# Substitutions in a minibinder against a YgjP-like metallopeptidase domain

The starting design is a 66-residue minibinder that lays one strand alongside a strand of its target, with loops and helices covering the neighbouring surface. The target is a YgjP-like metallopeptidase domain-containing protein from bacterium 1XD42-8. All structures and binding outcomes described here are computed, not measured.

Target sequence: MQINLSGNKYTVEKKPNRIVLTAPEGATTEGKEQALTEWYRTELKRVLKPVFDDCKTRTGIDAEEVRIKKMKTRWGTCNIEKRRIWVNLQLVKKPPECLEYIIIHELVHLIESTHTNRFSALVEEHCPTWKDAKKLLTELPLDYIEKGDIFGDEE

Starting binder sequence: MAKEKEERIPREGYFPGYEVFLVTYDEDGEMIPMQIPPEALFDRELLREYLKRFERFLEEHRRRKQ

Co-folded model of the target and the binder:
Amino acid sequence: MQINLSGNKYTVEKKPNRIVLTAPEGATTEGKEQALTEWYRTELKRVLKPVFDDCKTRTGIDAEEVRIKKMKTRWGTCNIEKRRIWVNLQLVKKPPECLEYIIIHELVHLIESTHTNRFSALVEEHCPTWKDAKKLLTELPLDYIEKGDIFGDEE
Amino acid sequence: MAKEKEERIPREGYFPGYEVFLVTYDEDGEMIPMQIPPEALFDRELLREYLKRFERFLEEHRRRKQ
């Protein structure tokens, strides 16, 4: 993947067991970090479809759209009327079971809109590892990017 | 609060078995690689530490060629 930032050309290559960031001479620390952020977005888009399809099959619940955006306070959201799920870009930095848990959590909102006992039972039924995923999301908080001026607040 | 410098996020469970490299090509076209731990992809402070190490490595490389 080639990434062009502020006149610099970066490449991020993902091979079977290797990830390589190639940066031009004189590239700044901030530039290299930004290139990895753009790669994170592309990588999350690539893995989102098969994970969502698996979650759809396991739950029997479908959404019209699944989208990615950077969120400051949430790992995911659901618009029940539009049947649209948003997942946080930062989930690419978490173990894959975290993305799975968030997708199932938001899919269940299409059946049970509030966090009732039935909601919790549905999430546990379809995602029995949900406690482990929730613990990982709590222990690896979004404040890894609390300096959002480079990663979070840019449009 | 992160207080343990050696006890950062475990390597396994994120990109198990992956090798991660930072690369720059110098003025003569020579590849200058540095391997970094894969957990640096998930820990901003660790990533910045290795990016700074890479900058120092590149500067030393330039001095030795001059």
């Amino acid at each position: 993947m080639q990434i062009n930032l502020s006149g610099n050309k970066y490449t991020v290559e993902k091979k079977p067991n290797r990830i390589v960031l190639t940066a031009p001479e004189g590239a700044t620390t901030e530039g290299k970090e930004q290139a990895l952020t753009e790669w994170y977005r592309t990588e999350l888009k690539r893995v989102l479809k098969p994970v969502f399809d698996d979650c759809k099959t396991r739950t029997g619940i479908d959404a019209e759209e699944v989208r990615i955006k950077k969120m400051k306070t949430r790992w995911g959201t659901c618009n029940i009327e539009k049947r649209r799920i948003w997942v946080n870009l930062q989930l690419v930095k978490k173990p894959p079971e975290c993305l799975e848990y968030i997708i199932i959590h938001e899919l269940v909102h299409l059946i049970e809109s509030t966090h009732t006992n039935r909601f919790s039972a549905l999430v546990e039924e379809h995602c029995p590892t949900w406690k482990d995923a929730k613990k990982l999301l709590t222990e690896l908080p979004l404040d890894y990017i609390e300096k959002g001026d480079i990663f979070g607040d840019e449009e | 609060m992160a207080k343990e410098k050696e006890e950062r996020i475990p390597r396994e469970g994120y990109f198990p078995g992956y090798e991660v490299f930072l690369v720059t090509y110098d003025e003569d076209g020579e590849m200058i690689p540095m391997q970094i731990p894969p957990e640096a992809l998930f820990d901003r402070e660790l990533l910045r530490e290795y990016l700074k190490r890479f900058e120092r490595f590149l500067e030393e490389h330039r001095r030795r060629k001059q």

Binder strand residues E19, F21 and V23 form backbone hydrogen bonds with target N17, I19, L21 and A23. The preceding binder loop presents the aromatic residues Y14, F15 and Y18, and the second helix meets target Y40 and K93. The third helix rests leucines against a target helix and forms salt bridges with target E25, K32 and E33. Each step makes substitutions in the incumbent, the best binder design up to that point.

1. F21->Y alters a strand residue that lies against target R18 and V20 and pairs with the backbone of target I19 and L21. The variant is predicted to bind about as tightly as the incumbent, which stays. Tyrosine keeps these contacts, and binder I9 now meets target P96. The added hydroxyl appears to contribute little beyond what the ring supplies.

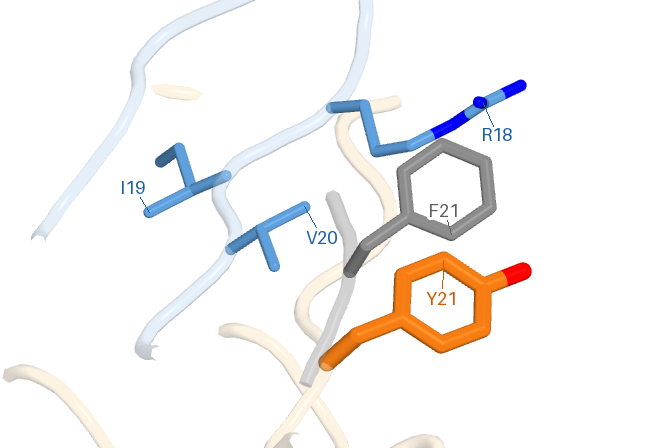
F21->Y beside target R18, I19 and V20, with the old side chain in gray, the new one in orange and target residues in blue. Here and below, any dashes link polar atoms that lie close in one sampled model; a bond that most other predictions lack is treated as absent in the text.

2. Y14->F + L47->A changes a loop residue touching target K94 and P95 and a third-helix residue touching target L36. The pair is expected to weaken binding greatly and is dropped. The variant cannot be placed reliably on the target. Loss of the tyrosine hydroxyl or of the leucine's nonpolar bulk could be responsible, and the two are not separated.

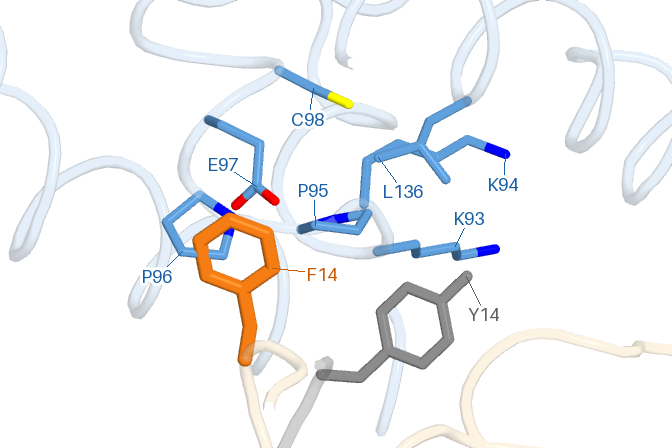
Y14->F near target K94, P95 and P96, with the variant laid onto the earlier design's pose.

3. L22->K + E55->D replaces a strand leucine resting on target L21 and a helical glutamate salt-bridged to target K32. The incumbent is predicted to remain by far the better binder. No dependable bound arrangement emerges. Lysine may bring charge into a nonpolar contact, and aspartate may be too short to reach its partner, but either explanation is tentative.

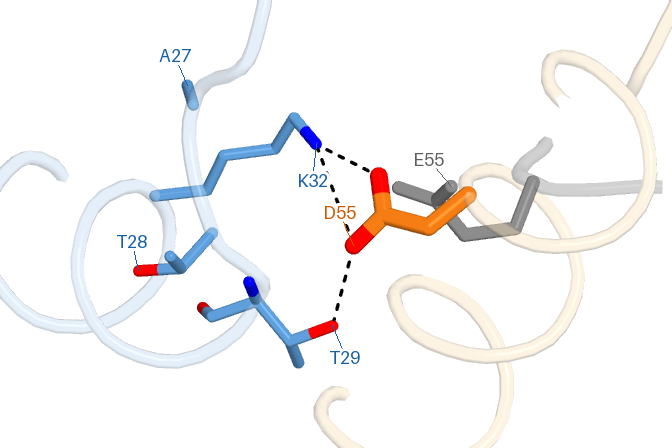
E55->D with target A27, T28, T29 and K32.

4. I9->Q changes a loop residue that has no persistent contact with the target. The modelled hold becomes tighter, and the variant becomes the incumbent. Glutamine makes no persistent contact either, so the interface contacts do not explain the gain. A polar side chain may simply suit this loop better.

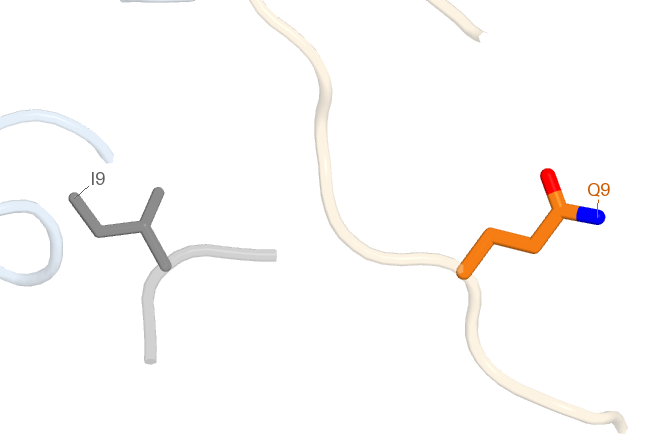
I9->Q, with the old binder laid onto the new pose and no target residue close enough to draw.

5. R44->S replaces a third-helix arginine that, in the incumbent, forms a salt bridge with target E33 and touches target D143. Predicted affinity is maintained, and the substitution is not adopted. Serine hydrogen-bonds to target D143, including through the backbone. One polar interaction plausibly compensates for the other.

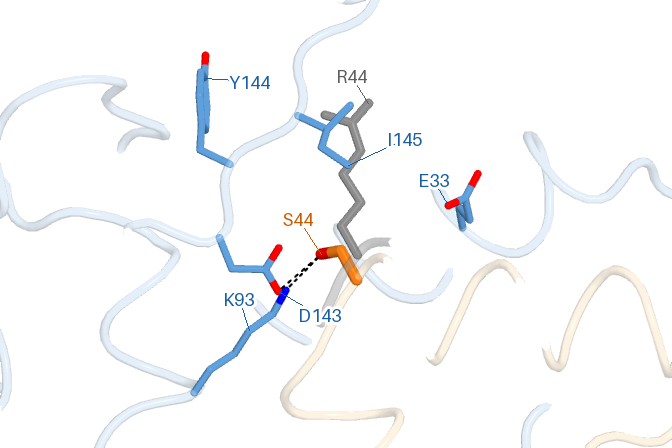
R44->S among target E33, K93, D143, Y144 and I145.

6. T24->D + L51->R alters both the strand and the third helix. Binder T24 hydrogen-bonds to the backbone of target A23 and touches target E25, while binder L51 sits against target T29, K32 and E33. The variant is predicted to bind far less tightly and is discarded. Its position on the target is uncertain. Repulsion between aspartate and target E25 is one possible cause, and a poor fit of arginine in the leucine's space is another.

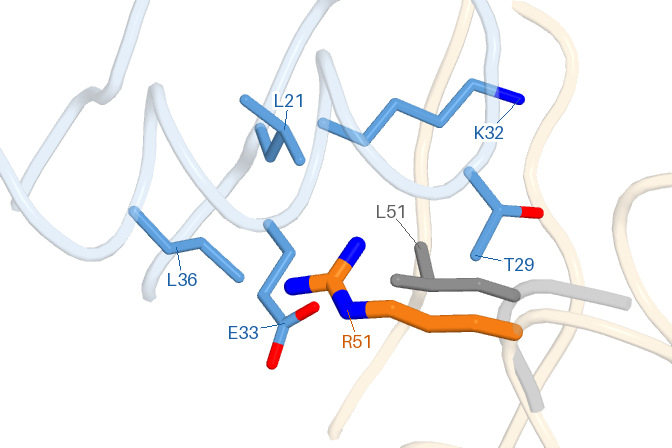
L51->R near target T29, K32, E33 and L36, with the variant laid onto the earlier design's pose.

7. F42->Y adds a hydroxyl to a second-helix ring that leans on target K93. The substitution is expected to strengthen binding greatly and is carried forward. Tyrosine touches the same lysine, so the contacts leave the size of the gain unexplained. A ring with a polar tip may be better suited to the surroundings of a charged side chain.

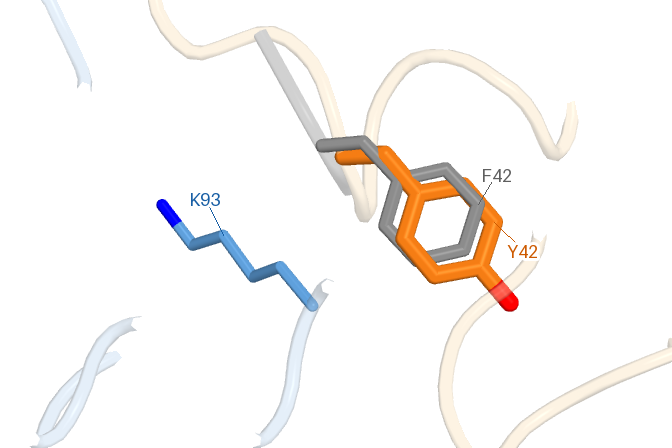
F42->Y beside target K93.

8. F21->V puts a small, branched side chain in place of the ring spanning target R18 and V20. The incumbent is computed to be the better binder and is retained. Valine preserves the backbone pairing and the contact with target R18 but loses target V20, while binder L41 gains packing against target Y40. Since tyrosine is tolerated here, the position probably benefits from a ring broad enough to cover both neighbours.

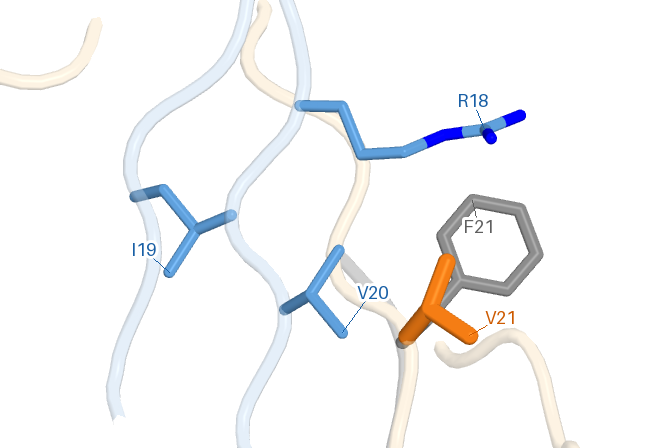
F21->V with target R18, I19 and V20.

9. G13->D gives a side chain to a loop position that only grazes target K94, P95 and P96. The predicted hold is much looser, so glycine stays. Aspartate brushes only target P96, binder Y14 loses target V92, and binder F15 loses target Y40 and V92. Glycine may permit a loop shape that seats the adjacent aromatic residues.

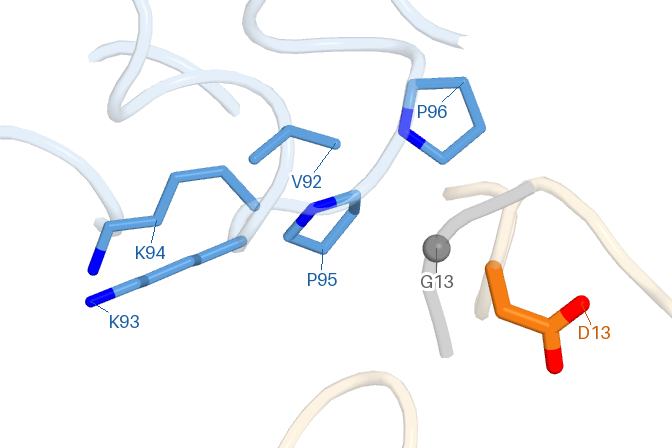
G13->D alongside target residues V92 to P96.

10. F54->Y modifies a third-helix ring lying against target K32. Computed affinity is essentially maintained, and the incumbent stands. Tyrosine makes only glancing contact with that lysine, and binder L41 gains packing against target Y40. Close contact from this ring appears to matter little, or its loss is offset.

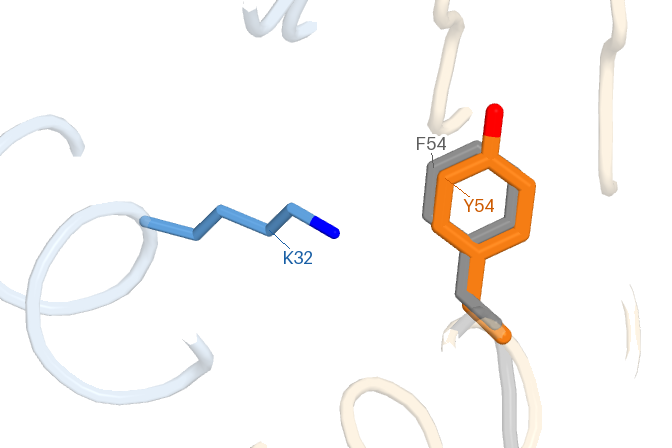
F54->Y beside target K32.

11. E55->L replaces a glutamate that now hydrogen-bonds to target T29, including its backbone. The variant is predicted to bind less tightly than the incumbent and is set aside. Leucine only skims target T29. Its side chain cannot form hydrogen bonds, which probably accounts for the decline at this polar site.

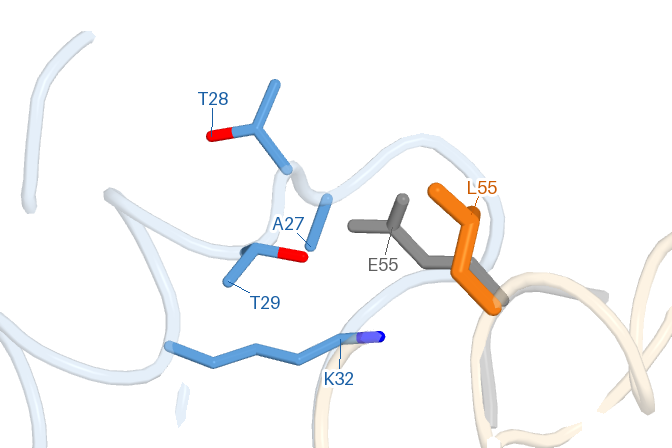
E55->L with target A27, T28, T29 and K32.

12. Y14->W + F15->I changes adjacent loop aromatics. In the incumbent, Y14 contacts target V47, V92 and P96, and F15 contacts target I19, W39, Y40, E43 and V92. The pair is expected to weaken binding and is not kept. Tryptophan additionally reaches target V51 and L99 and makes a backbone hydrogen bond with target V92, whereas isoleucine loses target I19 and E43. Binder Y18 also loses target K14, and binder E27 gains a backbone hydrogen bond to target E25. Losses around position 15 may outweigh the tryptophan's wider reach, although neither substitution is tested alone.

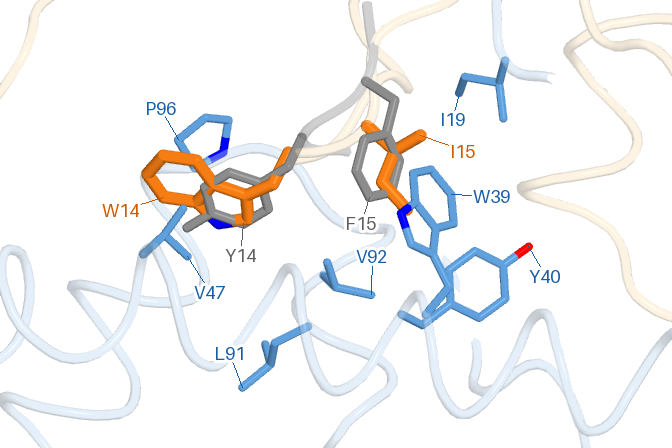
Y14->W + F15->I among target I19, W39, Y40, V47, V92 and P96.

13. R44->A shortens an arginine that at this stage forms salt bridges with target E33 and E146. The incumbent is predicted to be roughly matched as a binder and remains in place. Alanine makes only marginal contact with target K93 and D143. Together with the serine result, this suggests that the arginine's salt bridges bring little net benefit, as is common for charge pairs exposed to water.

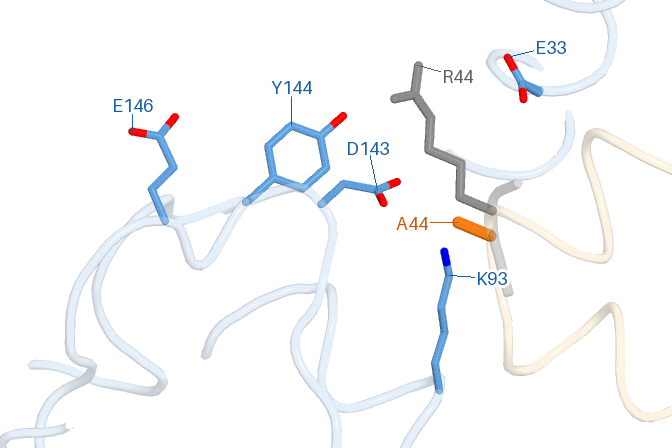
R44->A among target E33, K93, D143, Y144 and E146.

14. K5->A + E12->R changes a first-helix lysine with no lasting target contact and a loop glutamate at the fringe of target K94, P95 and P96. The modelled hold is tighter, and both substitutions enter the incumbent. Arginine forms a salt bridge with target E97, and binder E27 gains a backbone hydrogen bond to target E25. Reversing the charge near an acidic residue is a plausible cause, but a contribution from K5->A cannot be excluded.

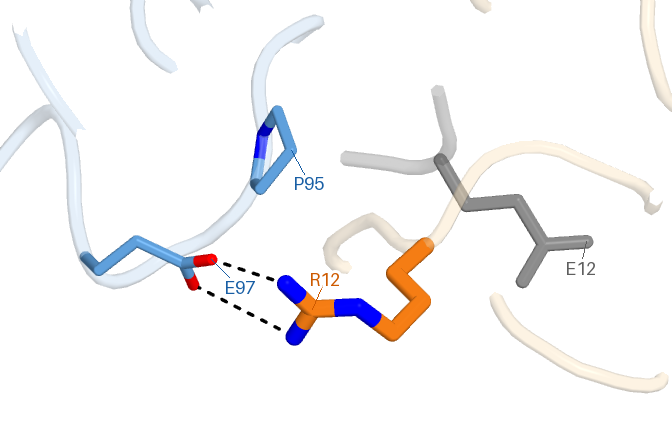
E12->R with target P95 and E97.

15. L41->M alters a second-helix residue whose backbone hydrogen-bonds to target Y40. Predicted affinity decreases, and leucine is retained. Methionine keeps that bond and adds contacts with target I19, W39 and Y40, but the salt bridge from binder R12 to target E97 disappears. The longer side chain may gain local packing by disturbing the fit elsewhere.

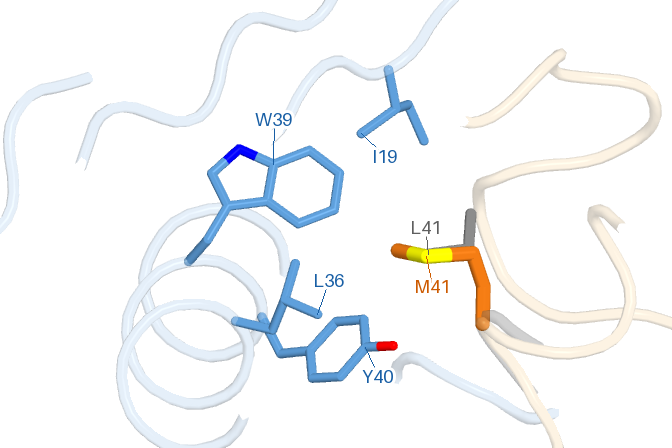
L41->M among target I19, L36, W39 and Y40.

16. E19->R + Y42->F changes a strand residue paired with the backbone of target N17 and I19, together with the ring on target K93. The variant is predicted to bind far less tightly and is rejected. Both positions keep their contacts, which therefore offer no explanation. Undoing the large gain of step 7 could account for the loss, and arginine may also be repelled by target R18.

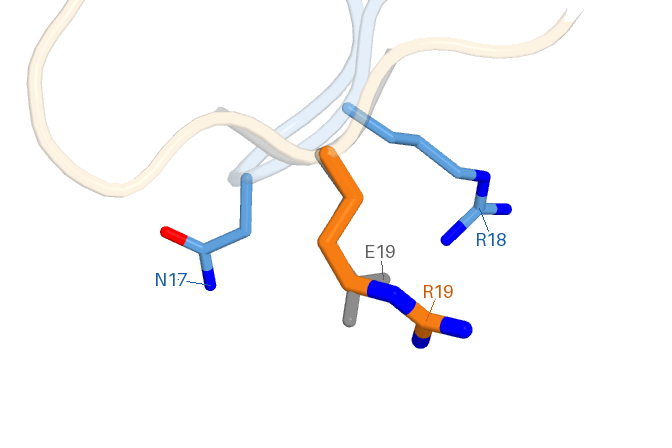
E19->R beside target N17 and R18.

17. L41->P places proline at the helical position whose backbone bonds to target Y40. The substitution is expected to weaken binding sharply and is dropped. Proline touches target Y40 without the hydrogen bond. Binder R48 loses a salt bridge to target E30, and binder E55 trades a hydrogen bond to target T29 for a salt bridge with target K32. As with methionine, the effects spread, suggesting that leucine here helps set how the binder sits.

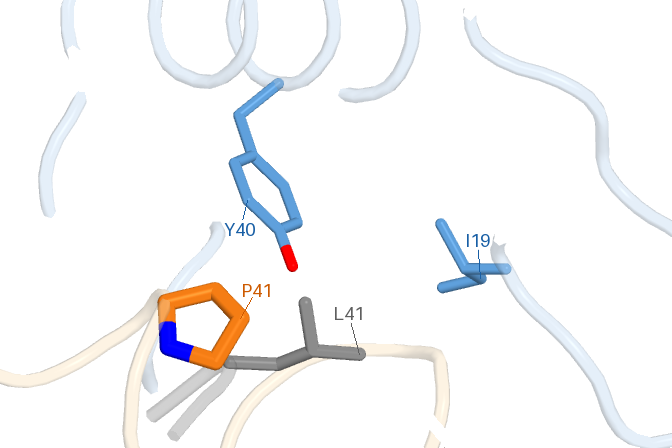
L41->P with target I19 and Y40.

18. Y14->P replaces the loop tyrosine nestled against target V47, V92 and P96. The incumbent is predicted to be much the better binder and is kept. Proline lies against target K93 and K94 instead. Binder F15 gains target K14 but loses target Y40 and V92, and binder R48 loses its salt bridge to target E30. Removing the ring and constraining the backbone probably draw the loop off its nonpolar patch.

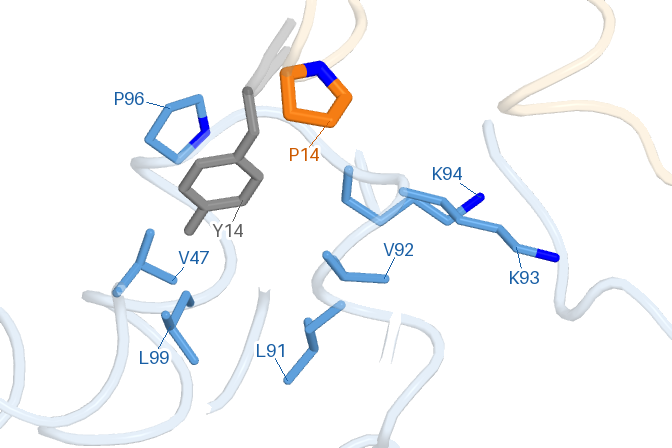
Y14->P among target V47, V92, K93, K94 and P96.

The best design overall is the incumbent from step 14, which carries K5->A + I9->Q + E12->R + F42->Y. It is predicted to bind far better than the starting design, and its interface is modelled with confidence.

Final binder sequence: MAKEAEERQPRRGYFPGYEVFLVTYDEDGEMIPMQIPPEALYDRELLREYLKRFERFLEEHRRRKQ

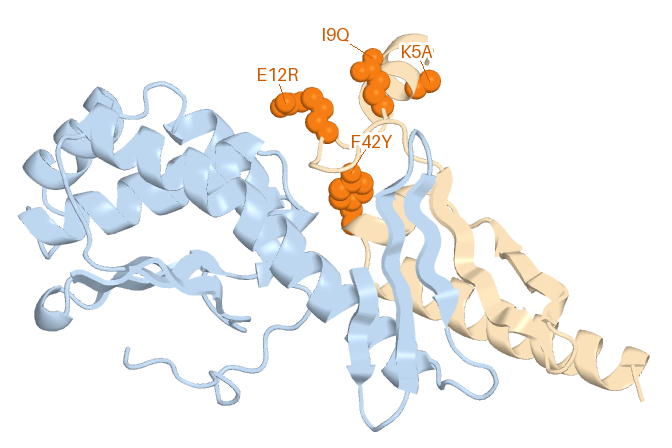
The whole final complex, with the target in pale blue, the binder in pale orange and side chains that differ from the start as orange spheres.

For this target, the predictions favor a binder whose strand pairs with target N17 to A23 through positions 19, 21 and 23, with phenylalanine or tyrosine at 21. In the preceding loop, they favor glycine at 13 followed by the aromatic Y14 and F15, which cover the largely nonpolar surface around target W39, Y40, V47 and V92. Glutamine is preferred to isoleucine at binder position 9. Arginine at 12, facing target E97, is also favored, although its benefit is seen only alongside alanine at 5.

In the binder's helices, the predictions favor leucine at 41, tyrosine at 42 against target K93, and a hydrogen-bonding glutamate at 55 near target T29. Binder L22, T24, L47 and L51 appear worth keeping, though that evidence comes only from paired substitutions. Position 44 tolerates small residues, and position 54 accepts tyrosine.

The predictions argue against proline at binder positions 14 or 41, aspartate at 13, valine at 21, methionine at 41 and leucine at 55. Added local contact does not by itself improve predicted binding, and changes that unseat the aromatic loop are among the most costly.